The binder covered a mixed surface on ribosome-binding factor A from Geobacter metallireducens. An acidic stretch of helix lay beside strands and loops bearing threonines and hydrophobic side chains, with a further helix near the C-terminus completing the site.

The target sequence was: MYKRSDKVAEAIHELVSGLLVKGLKDPRIGFVTITGVKVSDDIRHATIYYTVMGSDEAKKSTLHGLNSSVGFIRKEVSKELRLRFAPELIFKYDESIEYGNRIDQLLKEIGSEEGGND

The starting design, a 67-residue minibinder, was: ESRAERLRRHAREIDRFLRNAGGQLARAIREAEERGMTPADEELAEEMIEWILFLLPIPIRRILAEQ

The predicted pose of the binder on its target:
């Protein structure tokens, strides 16, 4: 059985992914994929890992748009999870995306060896 | 977590990725069509498709690594 923080993380992942499909109103937000959510054990902080299509400019623009949407997203999280106090949301670019691609490139050069652990 | 529960979790993760990425692409196309699709809109949609294909191996690799 998973901890309550893990259940909250799963719910936030689902909710934020749905909000991205529906469309957040900030036009600075590009094409964003949520790659993971981690929630602290006391459920006071949630880190939302994401990646974004495009250039460094799109990456910077998207971060600004996501940060400006935090209040709205916190309200939606609170409503959906029926939390009196929603966790603080921190959007963090998923740096492992580039590392994973580097590993895939090397695997193609060496052959079909499988990738590593999470 | 049982093996069946793990497989269902992996299926949900793949489904969520595809629903999210596909949904955003569909919305972008719909909005562009409503205002009059331009060649730039078509190029953006194609770029989004390429990005989705680029990202797809990541969730699959995470699932396989857990086995």
């Amino acid at each position: 059985m998973y901890k309550r923080s893990d259940k909250v993380a799963e719910a936030i992942h689902e909710l934020v992914s749905g909000l991205l499909v529906k469309g957040l109103k900030d036009p600075r937000i590009g094409f964003v994929t949520i790659t993971g959510v981690k929630v602290s054990d006391d459920i006071r902080h949630a880190t939302i890992y994401y990646t974004v299509m495009g250039s460094d400019e799109a990456k910077k623009s998207t971060l600004h748009g996501l940060n400006s949407s935090v209040g709205f997203i916190r309200k939606e999280v609170s409503k959906e999870l029926r939390l009196r106090f929603a966790p603080e949301l921190i959007f963090k670019y998923d740096e492992s995306i580039e590392y994973g691609n580097r590993i895939d490139q090397l695997l193609k050069e060496i052959g079909s060896e499988e990738g590593g652990n999470d | 977590e049982s093996r069946a529960e793990r497989l269902r979790r992996h299926a949900r993760e793949i489904d969520r990725f595809l629903r999210n990425a596909g949904g955003q692409l569909a919305r972008a196309i719909r909005e562009a069509e409503e205002r009059g699709m331009t060649p730039a809109d078509e190029e953006l949609a194609e770029e989004m498709i390429e990005w989705i294909l680029f990202l797809l191996p990541i969730p699959i690799r995470r699932i396989l690594a857990e086995q």

All structures and binding effects described here came from calculation rather than experiment. Each mutant was built on the best design so far, the incumbent, and compared with it.

The first mutant was A21N/E47Q. Ala21, in the binder's first helix, had grazed target Phe31, and Glu47, in its second, had rested against target Met53. Predicted binding was stronger, and this mutant became the incumbent. Asn21 lay against Phe31 and hydrogen-bonded to target Thr33, while Gln47 loosened from Met53. The new bond plausibly helped, though neither mutation was tested alone.

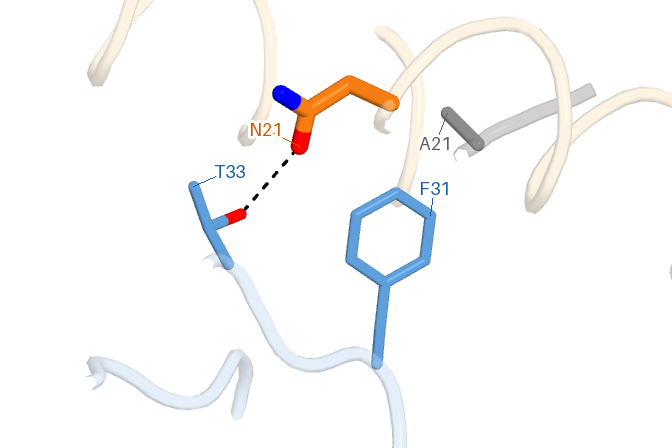
A21N near target Phe31 and Thr33, with the old side chain gray, the new one orange and target residues blue. Only one of the repeated predictions is pictured each time, with dashes for its possible hydrogen bonds; a bond that most other predictions lack is treated as absent in the text.

Q47V/R61N replaced two residues that only brushed the target, at Met53 and Asp104 respectively. Predicted binding was much weaker, and the pair was discarded. The binder could not be placed reliably, a loss that such faint contacts did not explain.

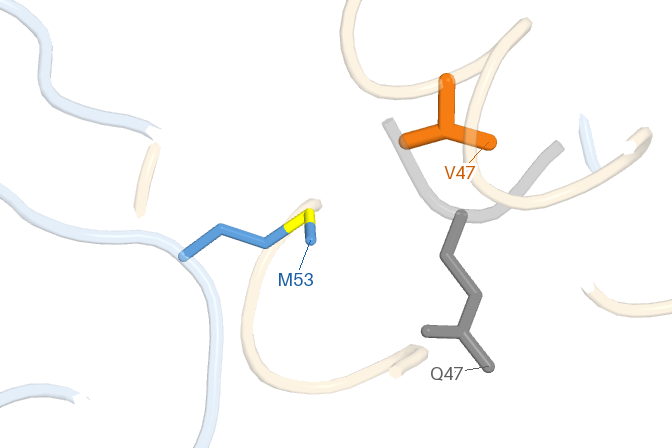
Q47V, overlaid on the earlier pose, near target Met53.

N21Q/P57K lengthened the amide that met target Phe31 and Thr33 and replaced a proline with no lasting partner. Predicted binding was essentially unchanged, so the incumbent stayed. Gln21 kept the Thr33 hydrogen bond and Lys57 found no partner, suggesting that either amide could serve at position 21.

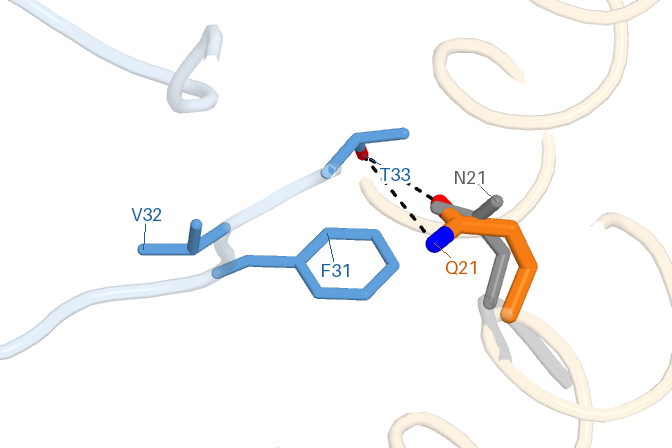
N21Q beside target Phe31, Val32 and Thr33.

N20S shortened a side chain that had hydrogen-bonded to target Ser17 and leaned on it and Val21. This improved predicted binding and was carried forward. Ser20 bonded to the backbone of Ser17, against which binder Arg16 also settled. The smaller polar group may have let the helices fit together better.

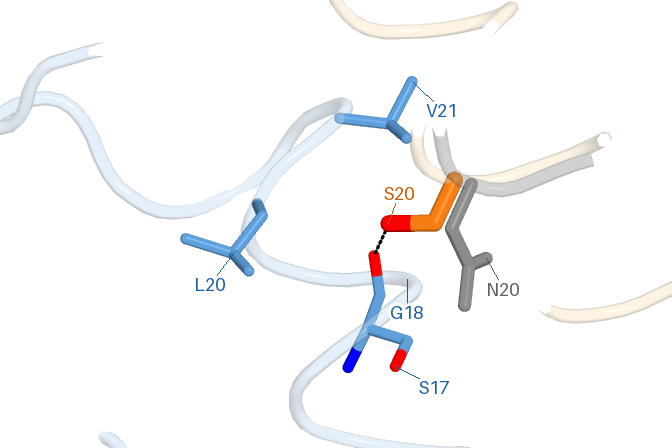
N20S with target Ser17, Gly18, Leu20 and Val21.

W51L exchanged the second-helix tryptophan that spanned target Phe31, Thr51, Val52 and Met53. Predicted binding was sharply reduced, and tryptophan was retained. No dependable complex emerged, probably because leucine could not cover the patch as a broad, flat ring had.

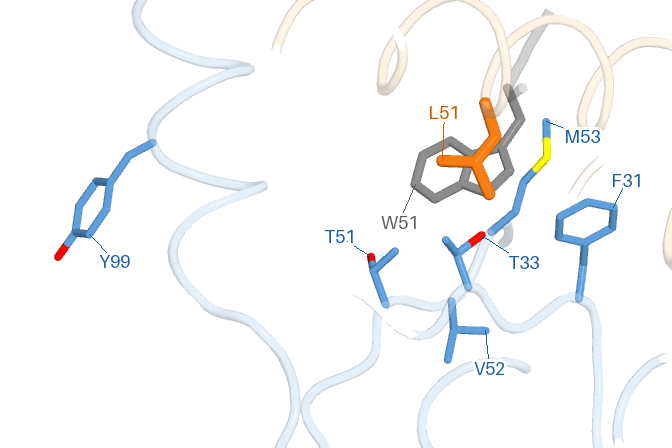
W51L among target Phe31, Thr33, Thr51, Val52, Met53 and Tyr99.

In F17D, aspartate replaced a first-helix ring that had lain against target Thr33. The mutant was set aside with weaker predicted binding. Asp17 only skimmed target His13, Thr33 and Ile34, and binder Arg62 lost its bond to the backbone of target Thr35. A short, charged group was presumably poor cover for the threonine's methyl.

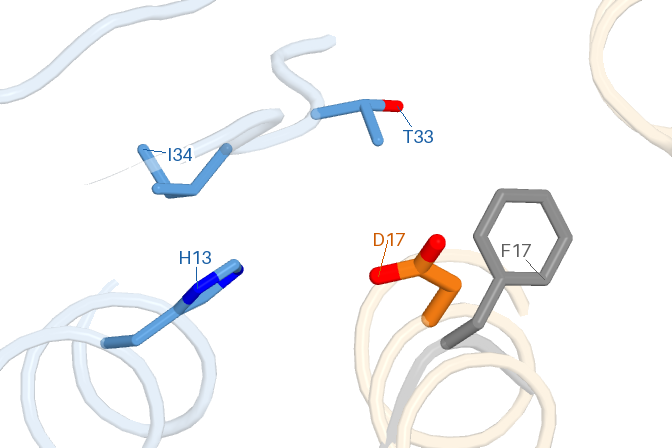
F17D near target His13, Thr33 and Ile34.

R61I altered a second-helix arginine that by then had no persistent target contact. Predicted binding was about the same, and the mutation was not kept. Isoleucine made no lasting contact either, consistent with a position outside the working interface.

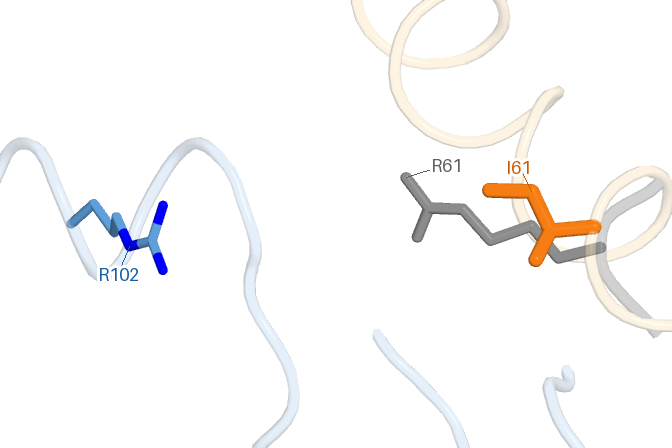
R61I near target Arg102.

E43A/L44R/P59M changed three second-helix residues, of which only Leu44 had reached the target, lightly, at Met53. Predicted binding was much stronger, making this the new incumbent. Met59 lay against target Thr35, Arg44 grazed Phe31 and Met53, and Ala43 remained unengaged. Binder Gln47 closed on Met53, while Ser20 loosened from target Ser17. Added nonpolar contact and relief of a proline's strain on the helix were plausible causes, but no single mutation could be credited.

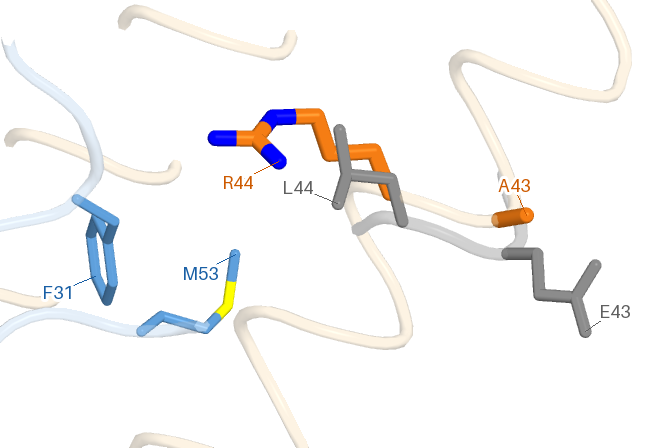
L44R and E43A near target Phe31 and Met53.

Q24N/F54M/L55R involved both helices. Gln24 had touched target Leu20, Val21 and Phe31 and bonded to the Val32 backbone; Phe54 had met target Asn101, and Leu55 target Thr33 and Thr51. Predicted binding fell steeply, and the incumbent stood. No trustworthy arrangement was found. The shorter amide may have fallen short of the backbone, or arginine may have suited the threonine patch poorly.

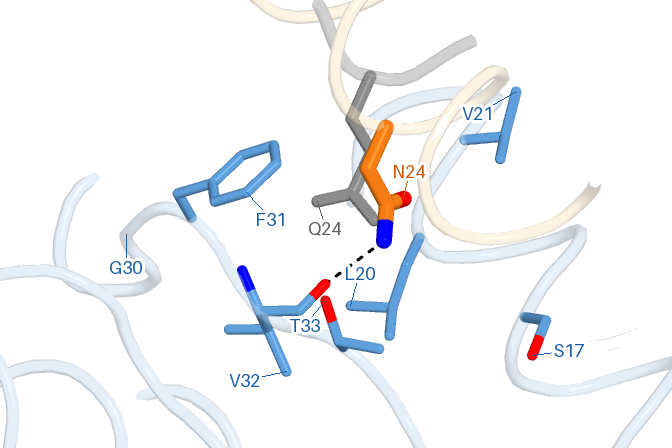
Q24N with target Leu20, Val21, Phe31 and Val32.

R12P/S20I replaced an arginine salt-bridged to target Glu10 and a serine in light contact with target Ser17 and Val21. Predicted binding was greatly reduced, and neither mutation was adopted. Ile20 fitted against Ser17 and Val21, but Pro12 had no partner. Proline removed the charge pair and, lacking a backbone NH, may also have disturbed the first helix.

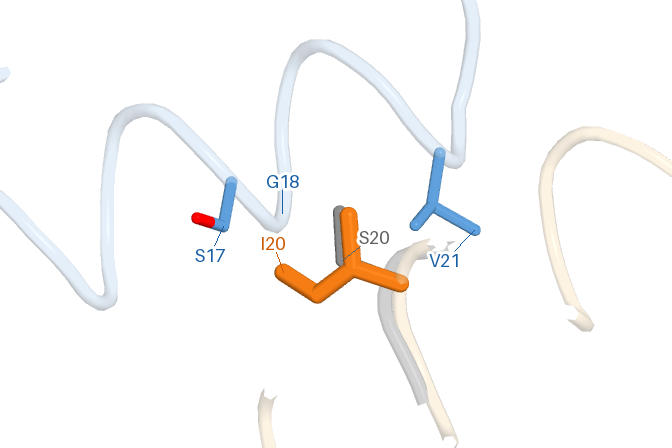
S20I beside target Ser17, Gly18 and Val21.

W51Y returned to the tryptophan, then lying across target Phe31, Val52 and Met53. It left predicted binding virtually unchanged, and the incumbent remained. Tyrosine preserved those contacts and hydrogen-bonded to target Thr51 and the Val52 backbone. Taken with the leucine result, this suggested that an aromatic face mattered more than extra hydrogen bonds.

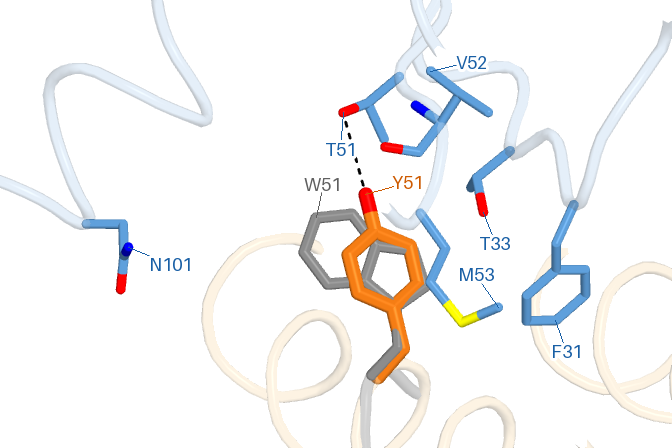
W51Y among target Phe31, Thr51, Val52 and Met53.

R16Q/R44S/R62K exchanged three arginines. Arg16 had formed salt bridges with target Glu10 and Glu14 and a hydrogen bond with His13; Arg44 had brushed target Phe31 and Met53; Arg62 had engaged target Asp94 and Ser96. Far weaker predicted binding ruled the mutant out. Its position on the target was uncertain. Neutralizing Arg16 was a likely cause, although the other mutations could have contributed.

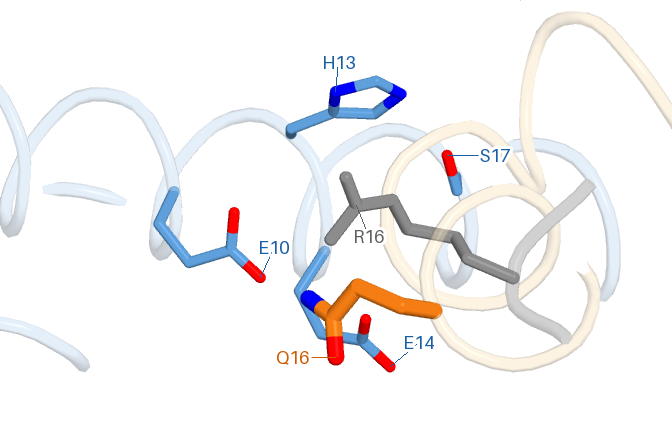
R16Q, overlaid on the earlier pose, with target Glu10, His13, Glu14 and Ser17.

M48G/F54T shrank a methionine resting on target Phe31 and Met53 and the phenylalanine beside target Asn101. Predicted binding was reduced, and both original residues stayed. Gly48 and Thr54 made only glancing contacts. Gains elsewhere, including binder Leu25 against Phe31, apparently did not offset the lost bulk, and glycine may have loosened the helix.

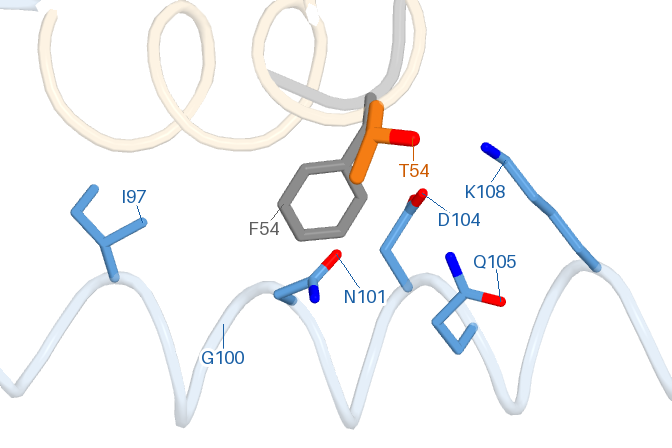
F54T near target Asn101, Asp104, Gln105 and Lys108.

N21H/R27F/L55R replaced the asparagine bonded to target Thr33, an arginine bonded to the backbone of target Leu20 and Val21, and the leucine over target Thr33 and Thr51. The incumbent was kept, as predicted binding was much weaker. His21 maintained the Thr33 bond, but Phe27 could not donate the backbone bonds, and Arg55 held only Thr51. Those losses offered a likely explanation, though their shares were unresolved.

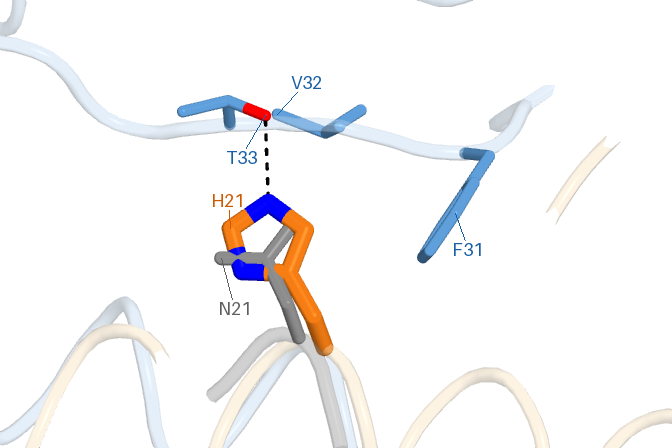
N21H beside target Phe31, Val32 and Thr33.

E50A/F54Y changed a glutamate with no regular partner and the ring against target Asn101. Predicted binding was little different, and the pair was not taken forward. Ala50 stayed unengaged and Tyr54 only grazed target Ile97 and Asn101, suggesting some tolerance at this edge.

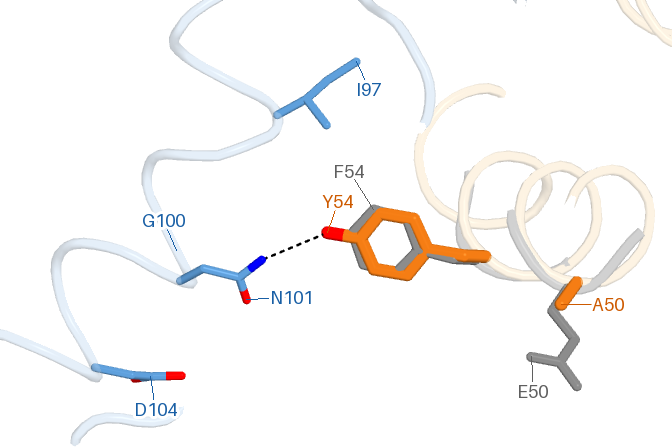
F54Y and E50A near target Ile97, Gly100, Asn101 and Asp104.

R16F/F17R/R27G altered the arginine bridging target Glu10 and Glu14, the ring on target Thr33, and the arginine holding the backbone of target Leu20 and Val21. Predicted binding was weaker, so the incumbent remained. Phe16 lay against target His13 and Glu14 without pairing charges, Arg17 touched only lightly, and Gly27 made no lasting contact. Binder Arg19 also lost its bridge to Glu14. The missing polar anchors probably accounted for some of the decline.

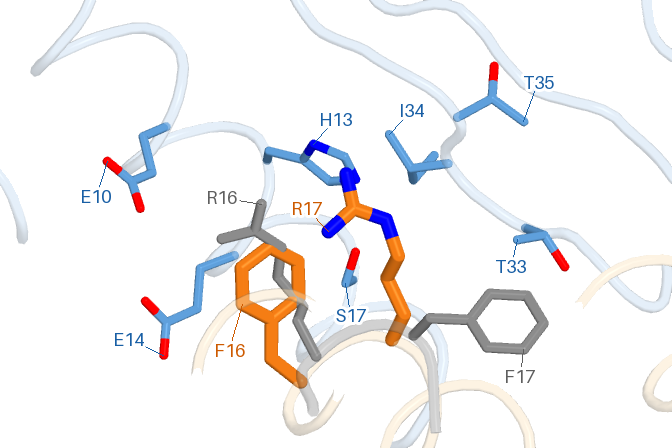
R16F and F17R with target Glu10, His13, Glu14, Thr33 and Thr35.

The best design overall carried N20S/A21N/E43A/L44R/E47Q/P59M, and its predicted binding was much stronger than that of the starting design.

Its sequence was: ESRAERLRRHAREIDRFLRSNGGQLARAIREAEERGMTPADEARAEQMIEWILFLLPIMIRRILAEQ

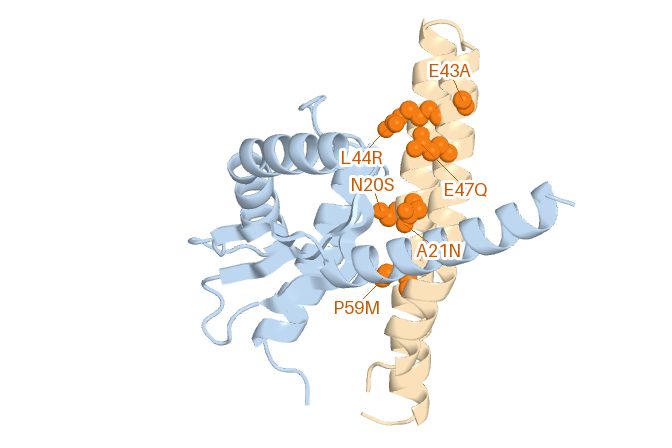
The final complex, with the target pale blue, the binder pale orange and the changed side chains as orange spheres.

The predictions favored a binder that covered the target's Phe31, Met53 and neighboring threonines with an aromatic ring at position 51, supported by Phe17, Met48, Ile52, Leu55 and Met59. Around that core, they favored binder arginines at 12, 16 and 19 facing target Glu10 and Glu14, and at 62 facing target Asp94. Binder Gln24 and Arg27 supplied bonds to the target backbone, an amide at 21 reached target Thr33, and serine was preferred to asparagine at 20.

Leucine at 51 and aspartate at 17 were each disfavored on their own. Evidence from combined mutations also argued, less directly, against proline at 12, glycine at 48, arginine at 55 and removal of the anchoring arginines.